# Designing a minibinder against a phycobilisome protein

The target is a cyanobacterial protein, or possibly one domain of it, annotated as a phycobilisome protein. Its binding site is mostly helical, with leucine and aromatic side chains interspersed with charged ones. An 85-residue minibinder meets this surface mainly through its fourth and fifth helices and the loop between them.

Target sequence: MFKQLTRLANEADGRFASPSELKFLKDYLETVETRMSAYSKVRDAETTITEKLGATLQSQSPYIFQKGKQDYSAVCQRDRQHVLRISATSMLFDDLDSLREGFLLWYRTIIKAFRDEKASQATYKVLPKIVNEHLTPEEAKLMQPALELDKSILGE

Starting binder: MRWREFIEEIFEEDFDDNSEILDYIIKGGGKGVRRSARGLKKVLEKLQQRFWDKEMDDEELKALFFILKDSIKFLISAAFKRKEK

Backbone model:
């Protein structure tokens, strides 16, 4: 959304915009009610989603949140909640660039520093399935770009 | 309902009515189509920054819906010359 608004402002300066230059705004208008419904559902189900995600990962790998003597289950739960919140906000504003550059690329460096790549890959592979259980197909389609970006960046 | 108070808080501005709020947001101080696109971008950036990792409640979502729907419709109308010809 924000890149297209900037482009519209710069390129339509001193002229009227074409229908193709404005299409992204019309497309957004058609989805805005669905985006708000998806956002509120993810917001309201945040704890349920992240608890099921943790349980699913532990059933697949019982010690996935343990490193040596330390148990990271609570820290990982908080981080998953944070990723989910930012991903829903990215979907609501149709802004993957802020998600990628404002959070995910930085958070990937943290994952690598703590050597959490395998746990992260498993986490963000499973997350879309659990989120989609709370959404209609149309809502899930709108969440998909953010959730796939999470998987792509944090699952390396 | 409370969306005016929400907008006044975000922009730290007082407005006399809803038409003035829409003009402020879309026109960026009332100065044409280019500034309407920049004005809408600035509003959305401020809202995203405020709610980056903080959840919006239902009243905030309704305010966002009003801002987006009316602002985008206005920008489309102003950009097309539909009302001139």
């Amino acid at each position: 959304m924000f890149k297209q608004l900037t482009r519209l402002a710069n390129e339509a300066d001193g002229r009227f915009a074409s229908p193709s230059e404005l299409k992204f705004l019309k497309d957004y208008l058609e989805t805005v009610e669905t985006r708000m419904s998806a956002y509120s559902k993810v917001r309201d189900a945040e704890t349920t989603i992240t608890e099921k995600l943790g349980a699913t990962l532990q059933s697949q790998s019982p010690y996935i949140f343990q490193k040596g003597k330390q148990d990271y289950s609570a820290v990982c739960q908080r981080d998953r909640q944070h990723v989910l919140r930012i991903s829903a906000t990215s979907m609501l504003f149709d802004d993957l660039d802020s998600l990628r550059e404002g959070f995910l690329l930085w958070y990937r460096t943290i994952i690598k520093a703590f050597r959490d790549e395998k746990a992260s890959q498993a986490t963000y592979k499973v997350l879309p399935k659990i989120v989609n259980e709370h959404l209609t197909p149309e809502e899930a389609k709108l969440m998909q770009p953010a959730l796939e970006l999470d998987k792509s960046i944090l699952g390396e | 309902m409370r969306w005016r108070e929400f907008i006044e808080e975000i922009f730290e501005e007082d407005f006399d009515d809803n038409s003035e709020i829409l003009d402020y947001i879309i026109k960026g101080g009332g100065k044409g189509v280019r500034r309407s696109a920049r004005g809408l971008k600035k509003v959305l950036e401020k809202l995203q920054q405020r709610f980056w990792d903080k959840e919006m409640d239902d009243e905030e979502l309704k305010a966002l819906f009003f801002i987006l729907k009316d602002s985008i419709k206005f920008l489309i109308s102003a950009a097309f010359k539909r009302k001139e010809k």

Every structure and every effect on binding here is computed rather than measured. Each variant is made from, and compared with, the best design so far, called the incumbent.

## The connecting loop and its flanking helices

The L61Y variant, modelled in complex with the target, is seemingly a weaker binder. Leu61, early in the binder's fifth helix, rests against target Tyr39, whereas tyrosine meets target Met36 instead. Contacts shift elsewhere too, with the fourth helix losing packing against target Thr6, Leu8 and Ala9. The larger ring may unsettle the way the binder sits, and the starting design remains the incumbent.

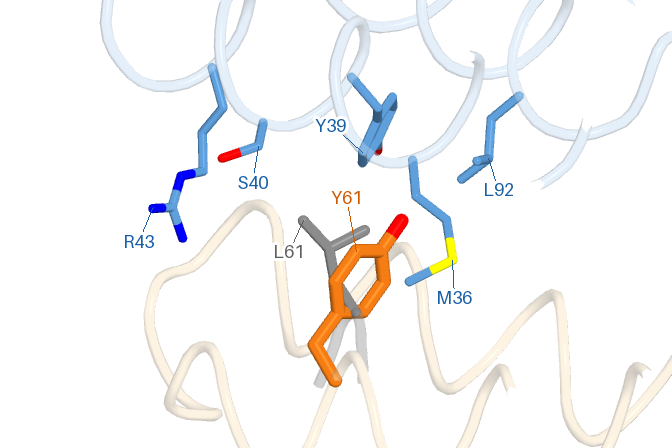
L61Y near target Met36 and Tyr39, with the old side chain in gray, the new one in orange and target residues in blue. Here and below, any dashes link polar atoms that lie close in one sampled model; the description keeps to bonds found in a majority of the models.

I'd call W52V a predicted loser for binding the target. Trp52, near the end of the binder's fourth helix, lies against target Ile86 and Ser98. The valine variant cannot be placed reliably, but a plausible reading is that a small side chain with little taste for helices gives up surface that nothing else replaces.

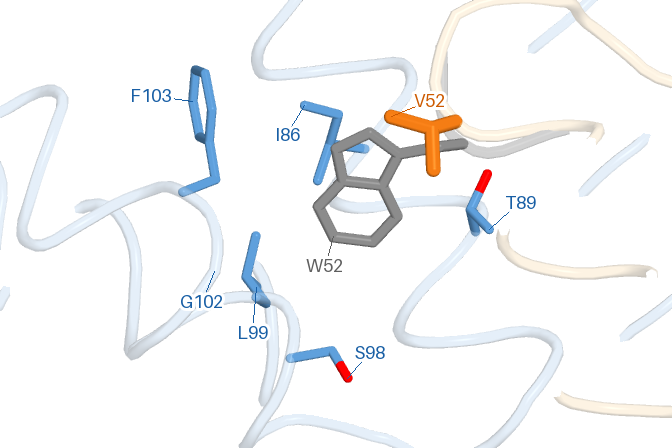
W52V beside target Ile86, Thr89, Ser98 and Phe103.

Our model suggests that L44D+L47Q+E55K+L64D hinders recognition of the target. In the incumbent, all the replaced leucines touch target Phe93, and binder Glu55 forms a salt bridge with target Arg85. The variant has no dependable placement. Polar groups around Phe93 and a lysine facing arginine both look costly, though their effects cannot be separated.

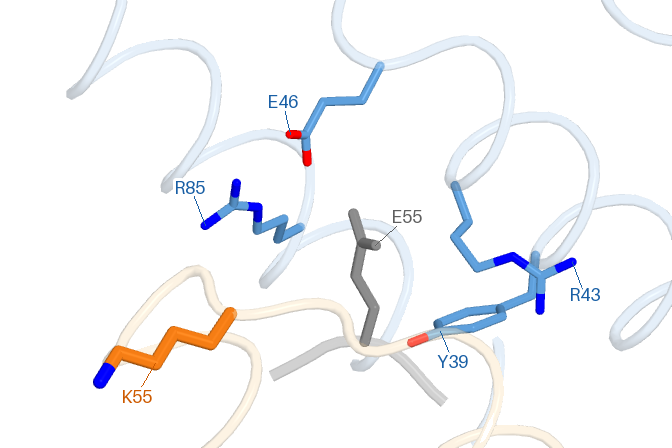
E55K near target Arg43, Glu46 and Arg85, with the variant overlaid on the earlier design's pose.

Checked in silico, D58L looks like a binder downgrade. Asp58 begins the binder's fifth helix and makes a salt bridge with target Arg43. Leucine cannot pair with that charge, which may explain the decline, although the new geometry is uncertain.

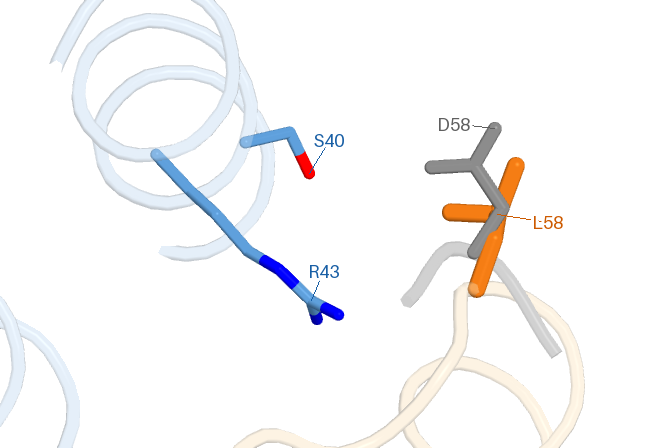
D58L beside target Ser40 and Arg43.

## Along the target's N-terminal helices

Modelled with the target, R34G is seemingly no different as a binder. Arg34, in the binder's third helix, touches target Ala9 and forms a salt bridge with target Asp13, while glycine only grazes Asp13. This ion pair apparently contributes little, and the incumbent stays.

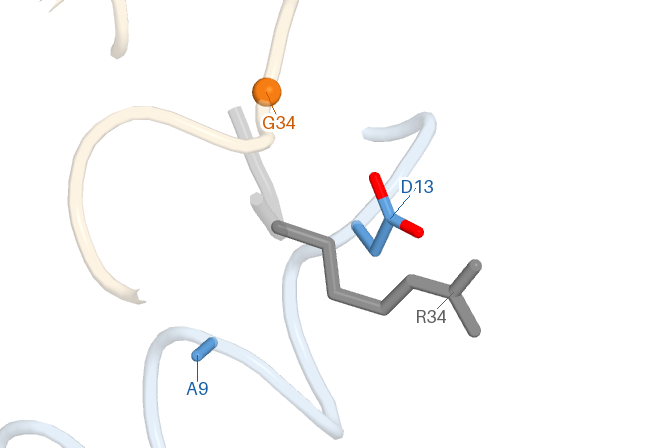
R34G opposite target Ala9 and Asp13.

I'd call K69E a predicted winner for binding the target. Lys69, in the binder's fifth helix, scarcely reaches target Leu29, but glutamate settles against it, presumably through its methylene groups. Binder Lys41 also gains a hydrogen bond to target Thr6. A closer fit may be responsible, though these contacts do not explain any preference for negative charge. K69E is carried forward.

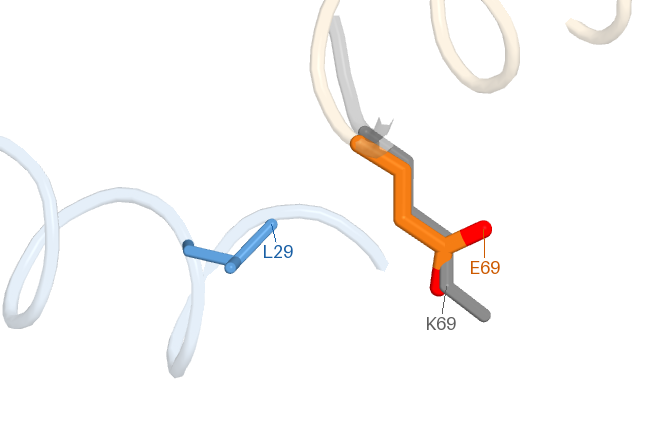
K69E next to target Leu29.

Our model suggests that R34K does not appreciably affect recognition of the target. Lysine keeps the positive charge, the contact with target Ala9 and the salt bridge to target Asp13, while binder Val33 picks up target Ala17. Together with the glycine result, this points to a tolerant position. The mutation is not kept.

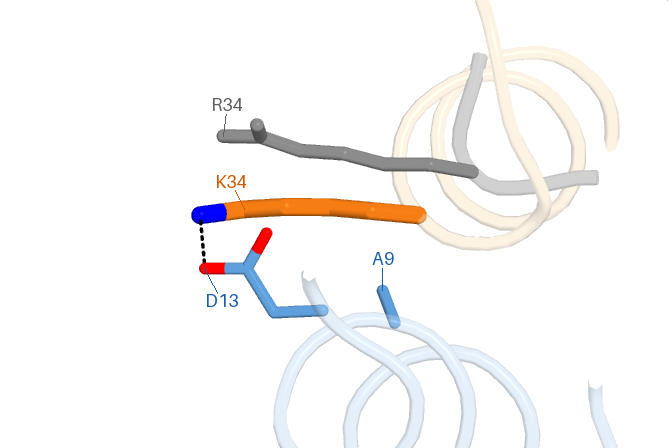
R34K opposite target Ala9 and Asp13.

In silico, K41L+L68G+L75I+I76L looks like a large downgrade. The incumbent's Lys41 lies along target Phe2 and Leu5 and hydrogen-bonds to Thr6. Binder Leu68, Leu75 and Ile76 meet target Tyr28, Leu25 and Lys26, respectively. No trustworthy complex emerges for the variant. Leucine cannot make the lysine's hydrogen bond, and glycine both removes packing and loosens a helix, but no single mutation can be blamed.

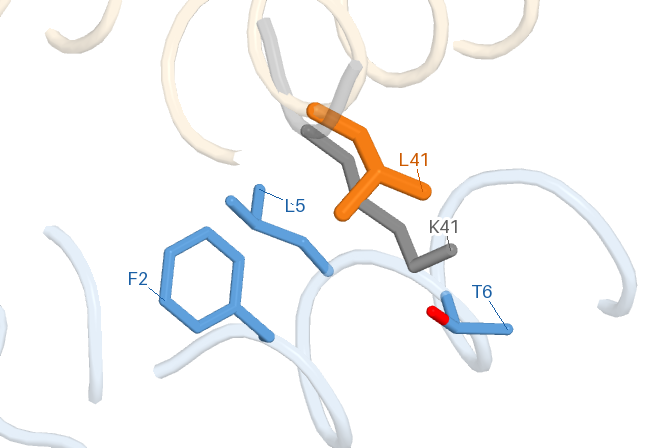
K41L beside target Phe2, Leu5 and Thr6.

The modelled L44Q variant is seemingly a weaker binder. Glutamine in the fourth helix still reaches target Phe2 and Phe93, as leucine does. However, binder Lys41 loses its hold on target Leu5 and Thr6, and binder Gln48 loses target Phe2. The likely lesson is that proximity is not enough: an amide between aromatic rings sheds water without finding good hydrogen-bond partners.

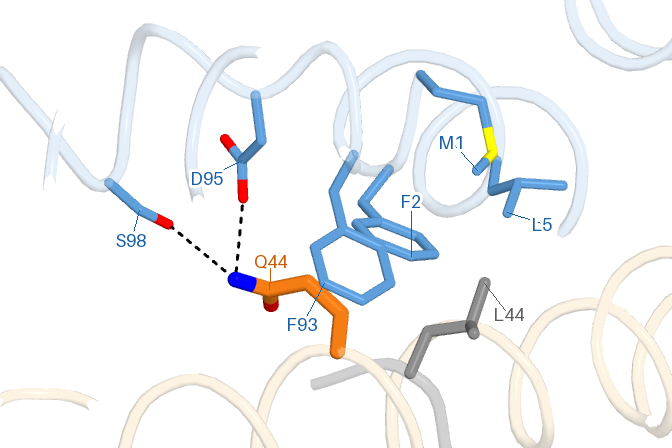
L44Q among target Phe2, Leu5 and Phe93.

## The fifth helix and the loop before it

I'd call E55D+L61V+I72K+L75M a heavy loser in predicted binding. The mutations shorten binder Glu55, which pairs with target Arg85, and binder Leu61, which touches target Tyr39. They also alter the side chain at 75, against target Leu25, and put a charge where binder Ile72 nestles among target Leu25, Tyr28 and Leu29. Burying that lysine is a reasonable suspect, but it is not tested alone and the variant's placement is unresolved.

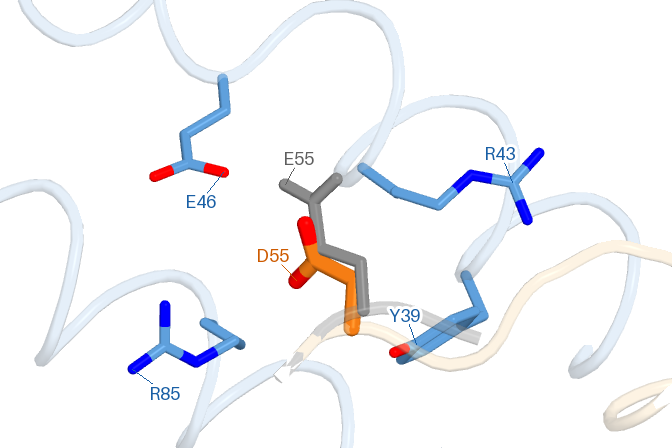
E55D near target Arg43, Glu46 and Arg85.

Our model suggests that F51V+D57Y+L61H+K83E greatly hinders recognition of the target. In the incumbent, the backbone of Phe51 hydrogen-bonds to target Thr89, Asp57 brushes target Arg43, Leu61 meets target Tyr39, and Lys83 has no consistent partner. With no reliable structure for the variant, the cause stays open. A poor fit for polar histidine at 61 would be consistent with the tyrosine result there.

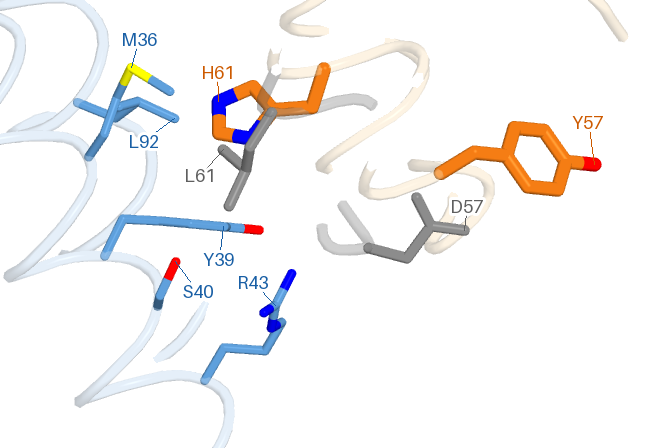
L61H and D57Y near target Met36, Tyr39 and Arg43.

Checked in silico, A79Y looks like a binder upgrade. Ala79, late in the binder's fifth helix, reaches only target Leu22. Tyrosine keeps that contact and extends to target Leu8 and Ala17, while its backbone hydrogen-bonds to that of Ala17. The ring probably fills space that alanine leaves empty, outweighing the packing lost by binder Val33 and Arg34. The incumbent now carries K69E+A79Y.

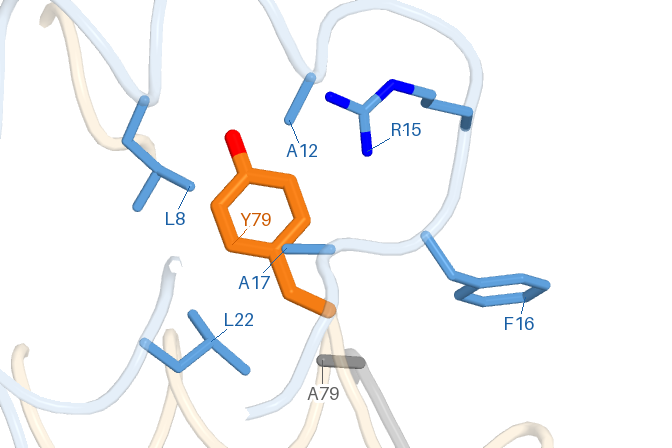
A79Y among target Leu8, Ala17 and Leu22.

## The fourth helix and the edges of the interface

The Q48F+W52N+M56A+R82A variant, modelled in the complex, is seemingly a stronger binder. Binder Gln48 touches target Phe2 and Phe93 and hydrogen-bonds to Asp95. Phenylalanine gives up that bond but keeps the aromatic neighbours and adds target Thr89, Ser90 and Ser98. Binder Asn52 covers less surface than tryptophan, yet retains target Ile86 and makes a backbone hydrogen bond with target Arg85. Binder Ala56 loses methionine's contact with target Phe93 while preserving the backbone hydrogen bonds to Tyr39 and Arg43. Binder Ala82 meets target Phe16, where arginine has no lasting contact.

The gain comes despite losses that include the salt bridge from binder Glu55 and the backbone hydrogen bond from binder Tyr79. Broader packing at 48 might offset the smaller residue at 52, but no variant isolates it. All four mutations join the incumbent.

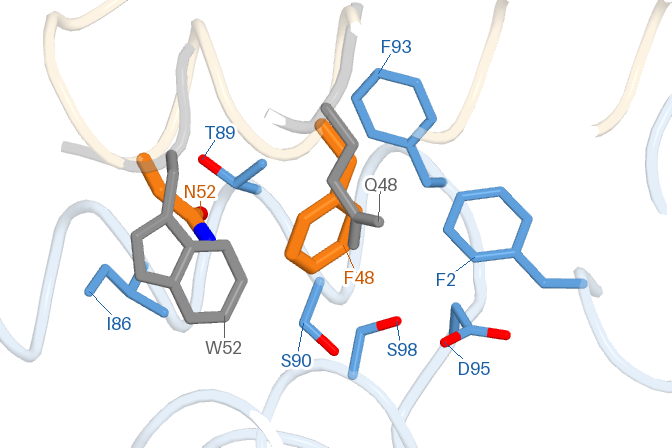
Q48F and W52N with target Phe2, Ile86, Thr89 and Phe93.

I'd call V33S a predicted loser for binding the target. Neither valine nor serine at this third-helix position holds a regular contact with the target. Elsewhere, binder Phe51 gains target Leu92 and binder Leu61 loses target Met36. These shifts do not readily explain the result, which may reflect the binder's own folding.

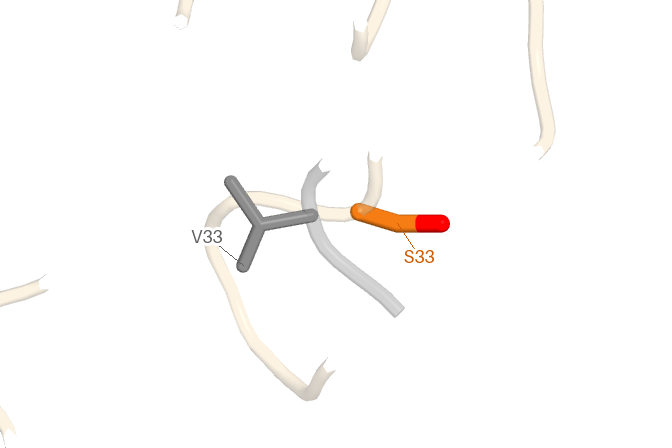
V33S, with no target residue close enough to be drawn.

Our model suggests that A37D+L40R+F65N+K83E severely hinders recognition of the target. Binder Ala37 sits against target Leu8 and Ala9, and binder Leu40 skims target Leu5. On the binder's fifth helix, Phe65 spans target Val32, Glu33 and Met36, and Lys83 now touches target Phe16. The variant cannot be positioned with confidence. Charges and an amide probably suit these largely nonpolar patches poorly, though each mutation's share is unknown.

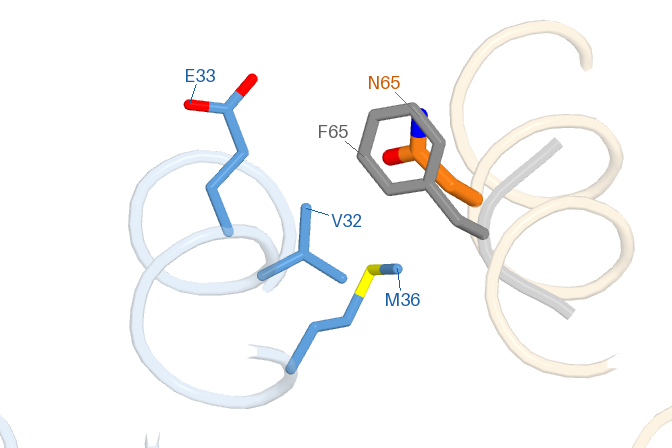
F65N beside target Val32, Glu33 and Met36.

Checked in silico, K54R looks like a wash. Lysine and arginine at this binder loop position both make only glancing contact with target Arg85. Exchanging one positive side chain for another apparently changes little, and the incumbent stands.

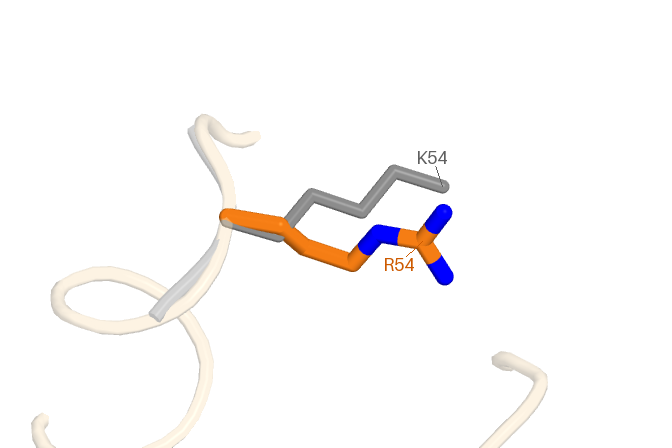
K54R, with no target residue near enough to be shown.

## The interface as a whole

The best design carries Q48F+W52N+M56A+K69E+A79Y+R82A. Its predicted binding is far better than that of the starting design, and its interface is modelled with confidence.

Final binder: MRWREFIEEIFEEDFDDNSEILDYIIKGGGKGVRRSARGLKKVLEKLFQRFNDKEADDEELKALFFILEDSIKFLISAYFKAKEK

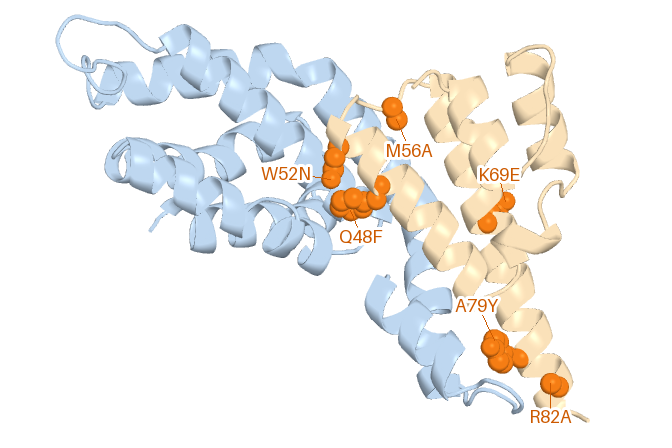
The final complex, with the target in pale blue, the binder in pale orange and side chains that differ from the start as orange spheres.

The predictions favor a long hydrophobic face across two binder helices. On the fourth, Leu44, Leu47, Phe48 and Phe51 gather around target Phe93, with Leu44 and Phe48 also reaching target Phe2. On the fifth, Leu61, Leu64, Phe65, Leu68 and Ile72 follow the target from Tyr39 back to Leu25, and Tyr79 fits beside target Leu8 and Leu22. Single mutations support leucine at 44 and 61 and tyrosine at 79, while evidence for the others comes from combined changes.

Among polar binder positions, the predictions favor aspartate at 58, facing target Arg43, and glutamate over lysine at 69. Positions 34 and 54 tolerate the substitutions tried, and smaller residues at 52 and 56 are accepted alongside Phe48 and Ala82. The changes to avoid, on these predictions, are valine at 52 on its own, serine at 33, tyrosine at 61, and charged or polar side chains in place of the hydrophobic residues that carry the interface.